Student: The target is a DUF1653 domain-containing protein, possibly one domain of a longer chain, and the binder is a nanobody of 113 residues. These are the sequences we start from.
Target: MNPRIVFARSAQKHSYTLADVTHAFVNATRTEVYEQGGDVIYKFTGLHHGDPLVPSIEVIMKRTPDDALVVFHVNAEQGGFWDRPVEEQLDDTNE
Starting nanobody: QVQLQESGGGLVQPGGSLRLSCAASGTVRSFELAGWYRQAPGKERELVASITGGDTTLYAESVEGRFTISRDNVKNTLYLQMNSLKPEDTAMYYCRDQVTLSWGQGTQVTVSS

Predicted structure:
Amino acid sequence: MNPRIVFARSAQKHSYTLADVTHAFVNATRTEVYEQGGDVIYKFTGLHHGDPLVPSIEVIMKRTPDDALVVFHVNAEQGGFWDRPVEEQLDDTNE
Amino acid sequence: QVQLQESGGGLVQPGGSLRLSCAASGTVRSFELAGWYRQAPGKERELVASITGGDTTLYAESVEGRFTISRDNVKNTLYLQMNSLKPEDTAMYYCRDQVTLSWGQGTQVTVSS
């Protein structure tokens, strides 16, 4: 059975969908994996559906111990995404 | 870097089974986030199944219940067990290390009567 993929409130700030995240995952351009506490964090960038205004997106998701995948952040790819500590980008989930 | 080699493809009748293997060389942890993809001629490559280091799995709806992804960390090998095969499963199958974004060269699966 597939895990549920859930958008945290912070990831709902923009109009990106699960289909956008899945497409970017399939067409990823960079991926990094981190552990924080009992969770695993996946940070990646990938192509967006051929939209000339948003050619790529940036995504942060978490795998919880109970097999949930939670999207905490999704946005048009911006400069500095890979330079910011993952902890600072997860602060969006506290708003 | 990681190098990936698939094996186990072949010709099989509808309803048959195959087990694909993907051997990784390089680091012991090349499969922290990994998956199987497939591509039929003239179509885009699509995700079939993925697995995390914690063994959380995700399947495309078209294969859920029929295919099983697994990993052997001692052998550094990724597997795809394919049961109840259908003609629409015919494709070149690729494994991928999602962290390094490395691809294997592929193994052909053909399901035909």
What does the site look like?

Tutor: It centres on target strand residues T29 to V33, with E35, V40, Y42, R63 and L69 alongside. Helix residues H23, F25 and V26 and the N-terminal loop, M1 to P3, complete it. So there are greasy patches (F25, V26, V33, Y42), acids (E32, E35) and a base (R63). Numbering runs sequentially along each chain, not by an antibody scheme. Both the complexes and the verdicts on binding come from computed models, not from experiments.

Student: And how does the starting nanobody sit there?

Tutor: In the model, binder L33 in CDR1 rests on target F25 and Y42. In CDR2, T52 hydrogen-bonds to target R63 and L58 lies against N2 and P3. In CDR3, R96 and Q98 bond to the target's backbone at V26 and F25, while L101 covers A28, T29 and R30.

Student: Take S30→G in CDR1 with G53→R in CDR2. Would this mutant bind the target any differently from the starting design?

Tutor: Yes, more strongly, by prediction, so it becomes the incumbent. The contacts don't say why. Binder position 30 touches nothing steadily before or after, and position 53 only grazes target R63 either way. The model even loses T52's hydrogen bond to R63 and L58's contact with N2.

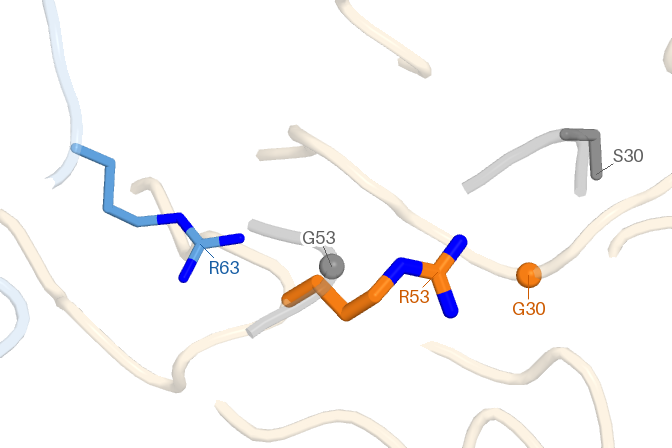
Close-up of S30→G and G53→R near target R63, with the old side chains in gray, the new ones in orange and the target's residues in blue. Each close-up shows one of several predicted models, with close polar atoms joined by dashes; the description keeps to bonds found in a majority of the models.

Student: Next, L33→S in CDR1 and T52→V in CDR2. How would you characterise their impact on the bound state?

Tutor: It is predicted to be strongly destabilised, and the incumbent stays. Binder L33 was on target F25 and Y42, and T52 on Y42 and R63; now the model can't place the binder with confidence. Small, polar serine probably gives up greasy contact, though the pair doesn't separate the two effects.

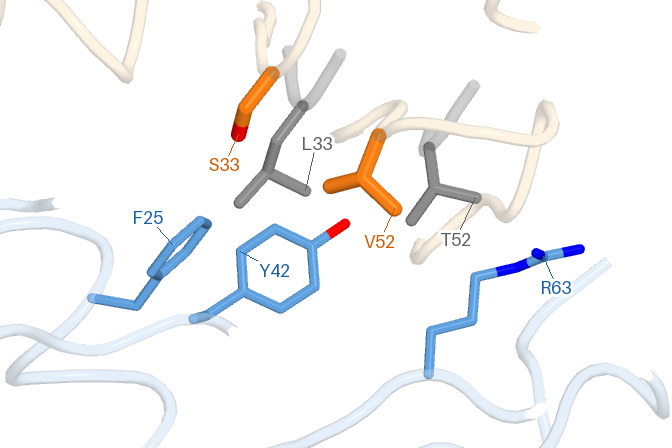
Close-up of L33→S and T52→V, with target F25, Y42 and R63.

Student: Hey, L33→R with R53→L: good idea or bad idea for binding?

Tutor: Bad idea; predicted binding drops sharply, and the incumbent is kept. L33 again loses its place on target F25 and Y42, and R53 had only a glancing contact with R63. No reliable pose emerges. A charged side chain is likely a poor match for that greasy patch, but R53→L may share the blame.

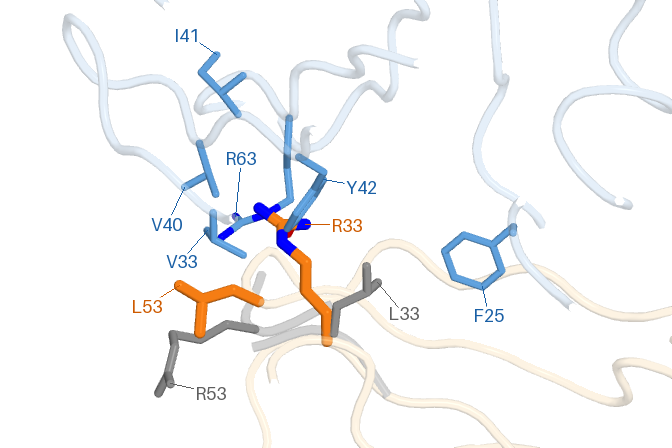
Close-up of L33→R and R53→L, with the mutant laid onto the earlier design's pose and target F25, Y42 and R63 among the residues drawn.

Student: Is G54→R in CDR2, together with V99→H in CDR3, tolerated without loss of affinity?

Tutor: No, much affinity is lost in the prediction, so the incumbent stands. Yet R54 gains a salt bridge to target E35. Against that, V99 gives up its packing on target V33, and H99 merely grazes T31 and E32. R96's bond to the F25 backbone and Q98's backbone bond to T31 also go. Swapping a greasy side chain for a more polar one beside V33 may be part of the cost.

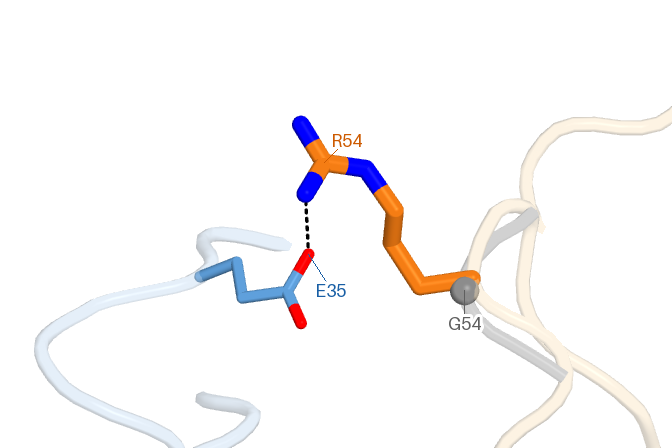
Close-up of G54→R near target E35, with the old binder laid onto the new pose.

Student: What consequence do R96→Y and L101→M, both in CDR3, have for binding?

Tutor: Binding is predicted to become much weaker, and the incumbent remains. R96's side chain was bonded to the target backbone at F25 and V26, and L101 covered A28, T29 and R30. The mutant has no trustworthy pose. Tyrosine lacks arginine's charge and may not replace those bonds; methionine is still greasy, so its share is unclear.

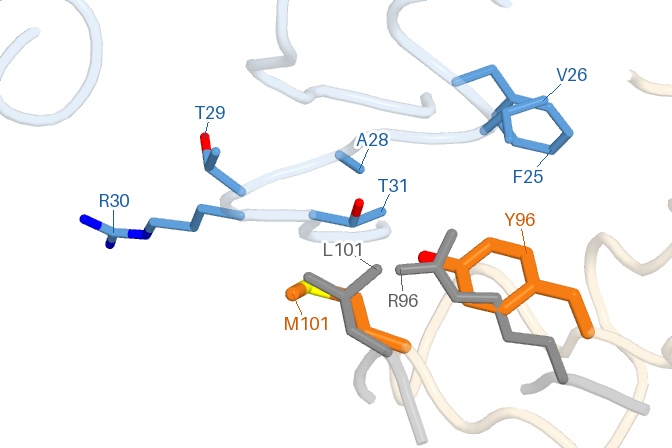
Close-up of R96→Y and L101→M, with target F25, V26, A28, T29, R30 and T31.

Student: Now T56→S and L58→I, both in CDR2. Would the binder hold the target any differently from the incumbent?

Tutor: Yes, more strongly, the model predicts, and this mutant is the new incumbent. T56 lay against target L69, whereas S56 hydrogen-bonds to R63. Position 58 shifts from target I5 to P3, and binder E64 regains a bond to the N2 backbone. The added polar contacts may help, but the two mutations aren't separated.

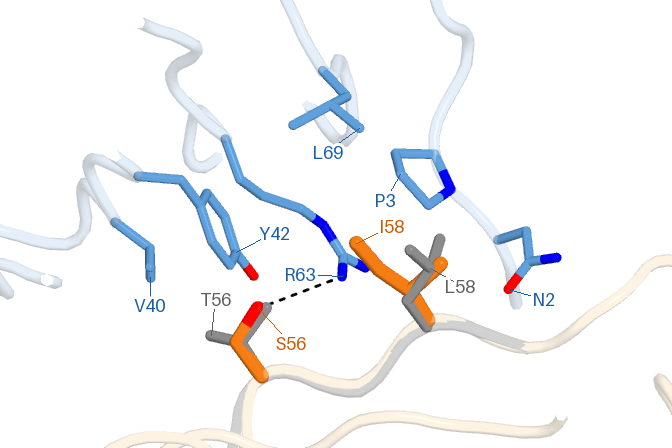
Close-up of T56→S and L58→I, with the old binder laid onto the new pose and target P3, R63 and L69 among the residues drawn.

Student: How would you characterise the impact of S56→D with L101→F on the bound state?

Tutor: As strongly destabilising, by prediction; the incumbent holds. S56 was bonded to target R63 and L101 sat on A28 and T29, but the mutant's placement is uncertain. An acid near R63 might have been expected to attract, so charge offers no explanation. Phenylalanine's extra bulk is a possible culprit.

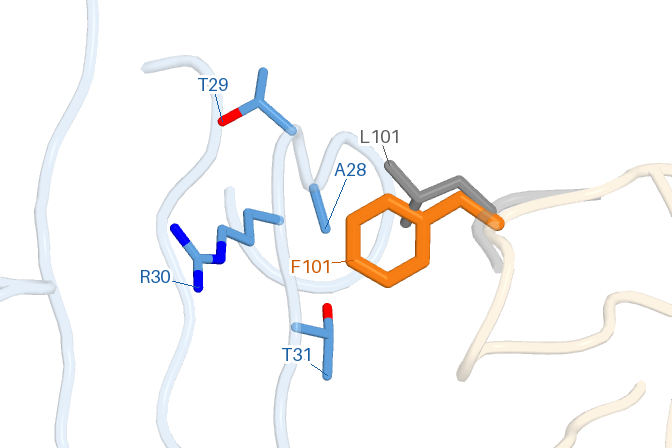
Close-up of L101→F, with the mutant laid onto the earlier design's pose and target A28, T29, R30 and T31.

Student: Hey, Q98→T and L101→E in CDR3: good idea or bad idea?

Tutor: Bad idea; the predicted binding falls steeply, and the incumbent stays. Q98 touched target F25 and T31, with its side chain bonded to the F25 backbone, while L101 covered A28 and T29. The model finds no dependable arrangement for the mutant. Threonine is shorter than glutamine, and glutamate puts a charge where a greasy side chain was; either could hurt.

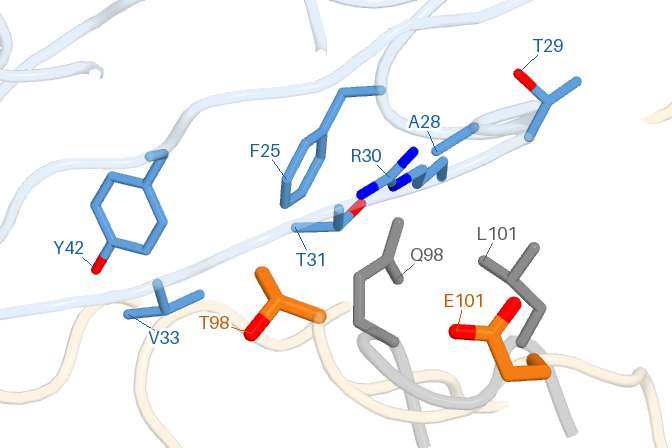
Close-up of Q98→T and L101→E, with target F25, A28, T29 and T31 among the residues drawn.

Student: Are F31→L and E32→R, neighbours in CDR1, tolerated without loss of affinity?

Tutor: Yes, and the predicted affinity even improves, making this the incumbent. Position 31 has no steady contact before or after. Binder E32 only skimmed target V33 and E35, while R32 forms a salt bridge with target E32. L33 also gains contact with V33, and T52 with E35. Opposite charges probably help, though F31→L came along too.

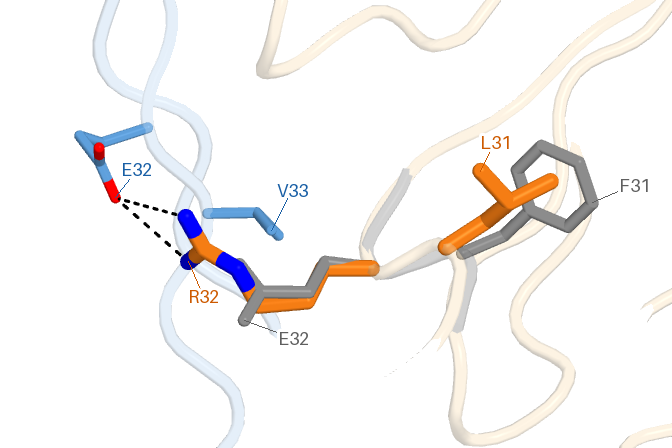
Close-up of F31→L and E32→R, with target E32 and V33.

Student: What consequence does L33→I, paired with G54→N, have for binding?

Tutor: Much weaker binding, according to the prediction, so the incumbent is unchanged. L33 was on target F25, V33 and Y42, and G54's backbone was bonded to E35. The mutant's pose can't be relied on. Isoleucine is as greasy as leucine but shaped differently, so fit may matter, unless G54→N is to blame.

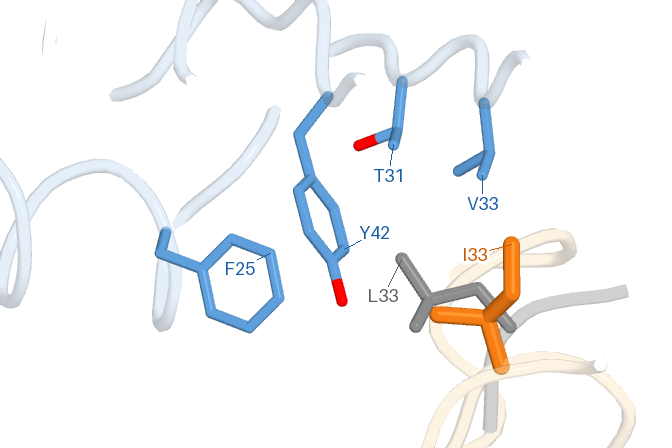
Close-up of L33→I, with target F25, T31, V33 and Y42.

Student: R32→E puts the old acid back in CDR1, and G54→R comes with it. Any different from the incumbent?

Tutor: No, essentially no different in the prediction, and the incumbent is retained. Binder E32 loses the salt bridge to target E32 and just brushes V33 and E35. R54 keeps the backbone bond to target E35 and now packs on it as well, which may offset the loss. T52 lets go of Y42.

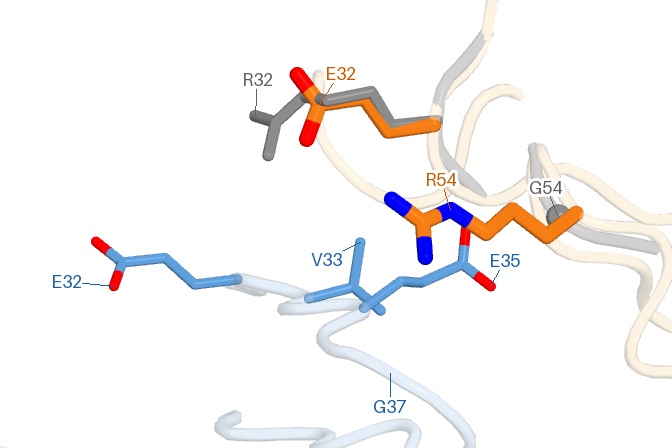
Close-up of R32→E and G54→R, with target E32, V33, E35 and G37.

Student: How would L33→I with I58→H affect the bound state?

Tutor: It is strongly destabilised in the prediction; the incumbent stays. L33 again leaves target F25, V33 and Y42, and I58 had only light contacts with N2, Y42, R63 and L69. The modelled placement is not convincing. Histidine is more polar than isoleucine, which may suit that spot less, but neither mutation is isolated.

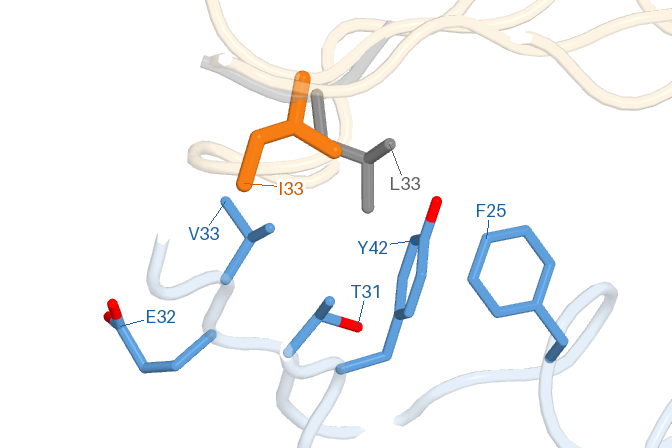
Close-up of L33→I, with the mutant laid onto the earlier design's pose and target F25, V33 and Y42 among the residues drawn.

Student: Hey, R32→F and I58→K: good or bad for binding?

Tutor: Bad; a large drop is predicted, and the incumbent is kept. Phenylalanine can't form R32's salt bridge with target E32, and lysine brings a charge to position 58, close to target R63, which is also positive. Either might contribute, and the binder's pose is left in doubt.

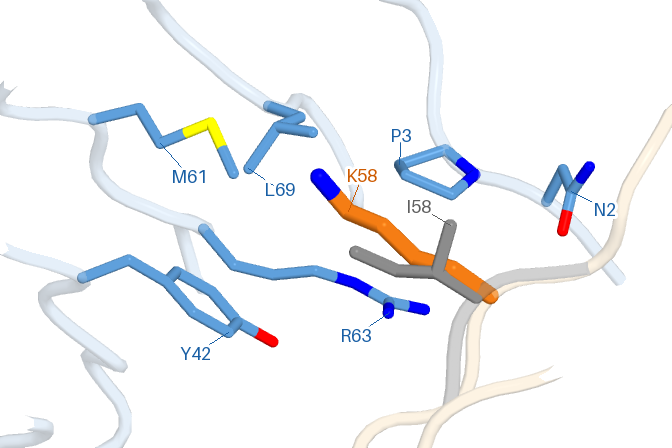
Close-up of I58→K, with the mutant laid onto the earlier design's pose and target N2, Y42, R63 and L69 among the residues drawn.

Student: Are R53→N and V99→D tolerated without losing affinity?

Tutor: No, the predicted loss is large, and the incumbent stands. D99 sits near target E32, and two negative charges should repel. Around target E35, the backbone bonds from positions 53 and 54 disappear, as do T52's bond and packing. R32 gains a bond to the V33 backbone, evidently not enough.

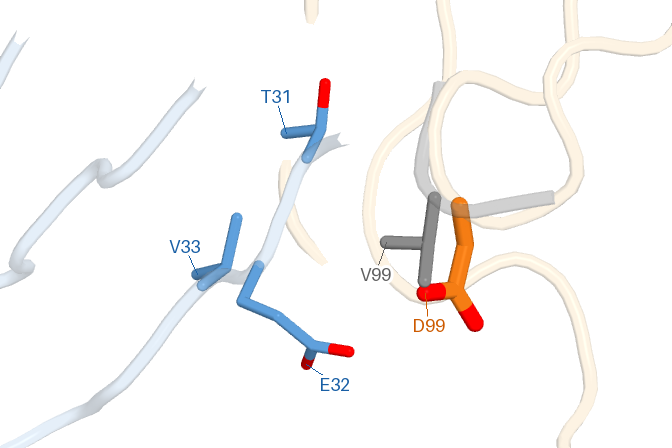
Close-up of V99→D, with target T31, E32 and V33.

Student: What do R32→Q and T52→P do to binding?

Tutor: They make it much weaker, by prediction, so the incumbent remains. Q32 has no steady contact in place of R32's salt bridge. P52 still touches target Y42 but loses E35, since proline's side chain can't hydrogen-bond. Binder L47 leaves F25, and the backbone bonds from R53 and G54 to E35 vanish. New contacts from S56 to R63 and I58 to P3 don't make up for it.

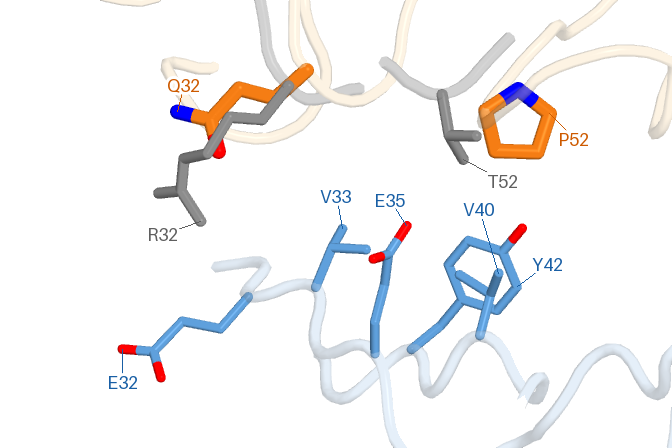
Close-up of R32→Q and T52→P, with target E32, V33, E35, V40 and Y42.

Student: Would T52→R and Y59→H in CDR2 leave the binder holding the target any differently?

Tutor: Yes, far more weakly, the model predicts, and the incumbent stays. T52 was bonded to target E35 and packed on Y42, while Y59's backbone was bonded to N2. No firm pose survives. Arginine could in principle pair with E35, so its much greater size is the likelier problem, if T52→R is the cause.

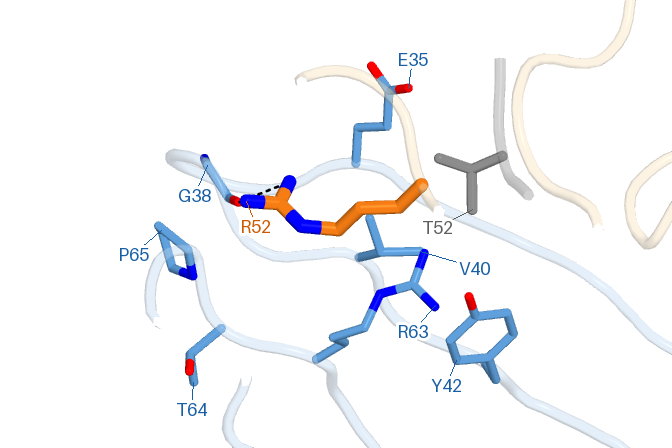
Close-up of T52→R, with target E35, Y42 and R63 among the residues drawn.

Student: How would you characterise R53→D with L101→F?

Tutor: The bound state is predicted to be strongly destabilised, and the incumbent is unchanged. R53's backbone was bonded to target E35, and L101 lay on A28 and T29; the mutant has no secure placement. An acid near E35 should be repelled, and phenylalanine is bulkier than leucine, but the shares can't be divided.

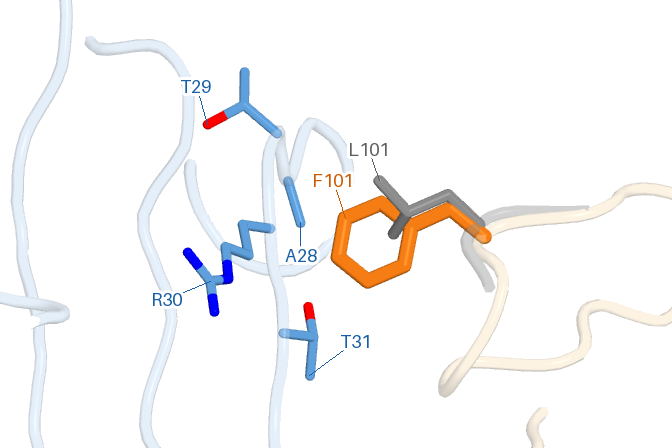
Close-up of L101→F, with the mutant laid onto the earlier design's pose and target A28, T29, R30 and T31.

Student: Which design comes out on top?

Tutor: The incumbent that arose with F31→L and E32→R. It also carries S30→G, G53→R, T56→S and L58→I, and is predicted to bind far better than the start.
Final nanobody: QVQLQESGGGLVQPGGSLRLSCAASGTVRGLRLAGWYRQAPGKERELVASITRGDSTIYAESVEGRFTISRDNVKNTLYLQMNSLKPEDTAMYYCRDQVTLSWGQGTQVTVSS

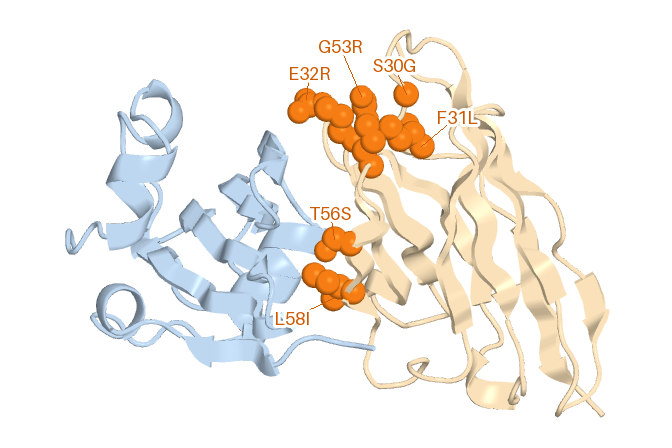
The whole final complex, with the target in pale blue, the binder in pale orange and the side chains that differ from the start as orange spheres.

Student: So what does this target want from a binder?

Tutor: The predictions favor leucine at binder position 33, against target F25, V33 and Y42; serine, arginine and isoleucine all come with large losses. They also favor leucine at 101, over A28 and T29, where methionine, phenylalanine and glutamate fare badly. Valine at 99 looks better than histidine or aspartate. Every one of those mutants carried a second mutation, so these are leanings, not proofs.

Student: And the polar positions?

Tutor: Keep R96 and Q98, whose side chains bond to the target's backbone around F25. Keep T52, small and able to hydrogen-bond to E35; valine, proline and arginine all accompany losses. Serine at 56 suits R63, and isoleucine at 58 seems preferable to histidine or lysine. Arginine at 53 is favored over leucine, asparagine and aspartate. Arginine at 32 pairs with target E32, but glutamate there is tolerated when G54→R accompanies it, so that salt bridge isn't indispensable. Above all, avoid adding acids near target E32 and E35 without compensation, and avoid trading the greasy contacts for polar or charged side chains.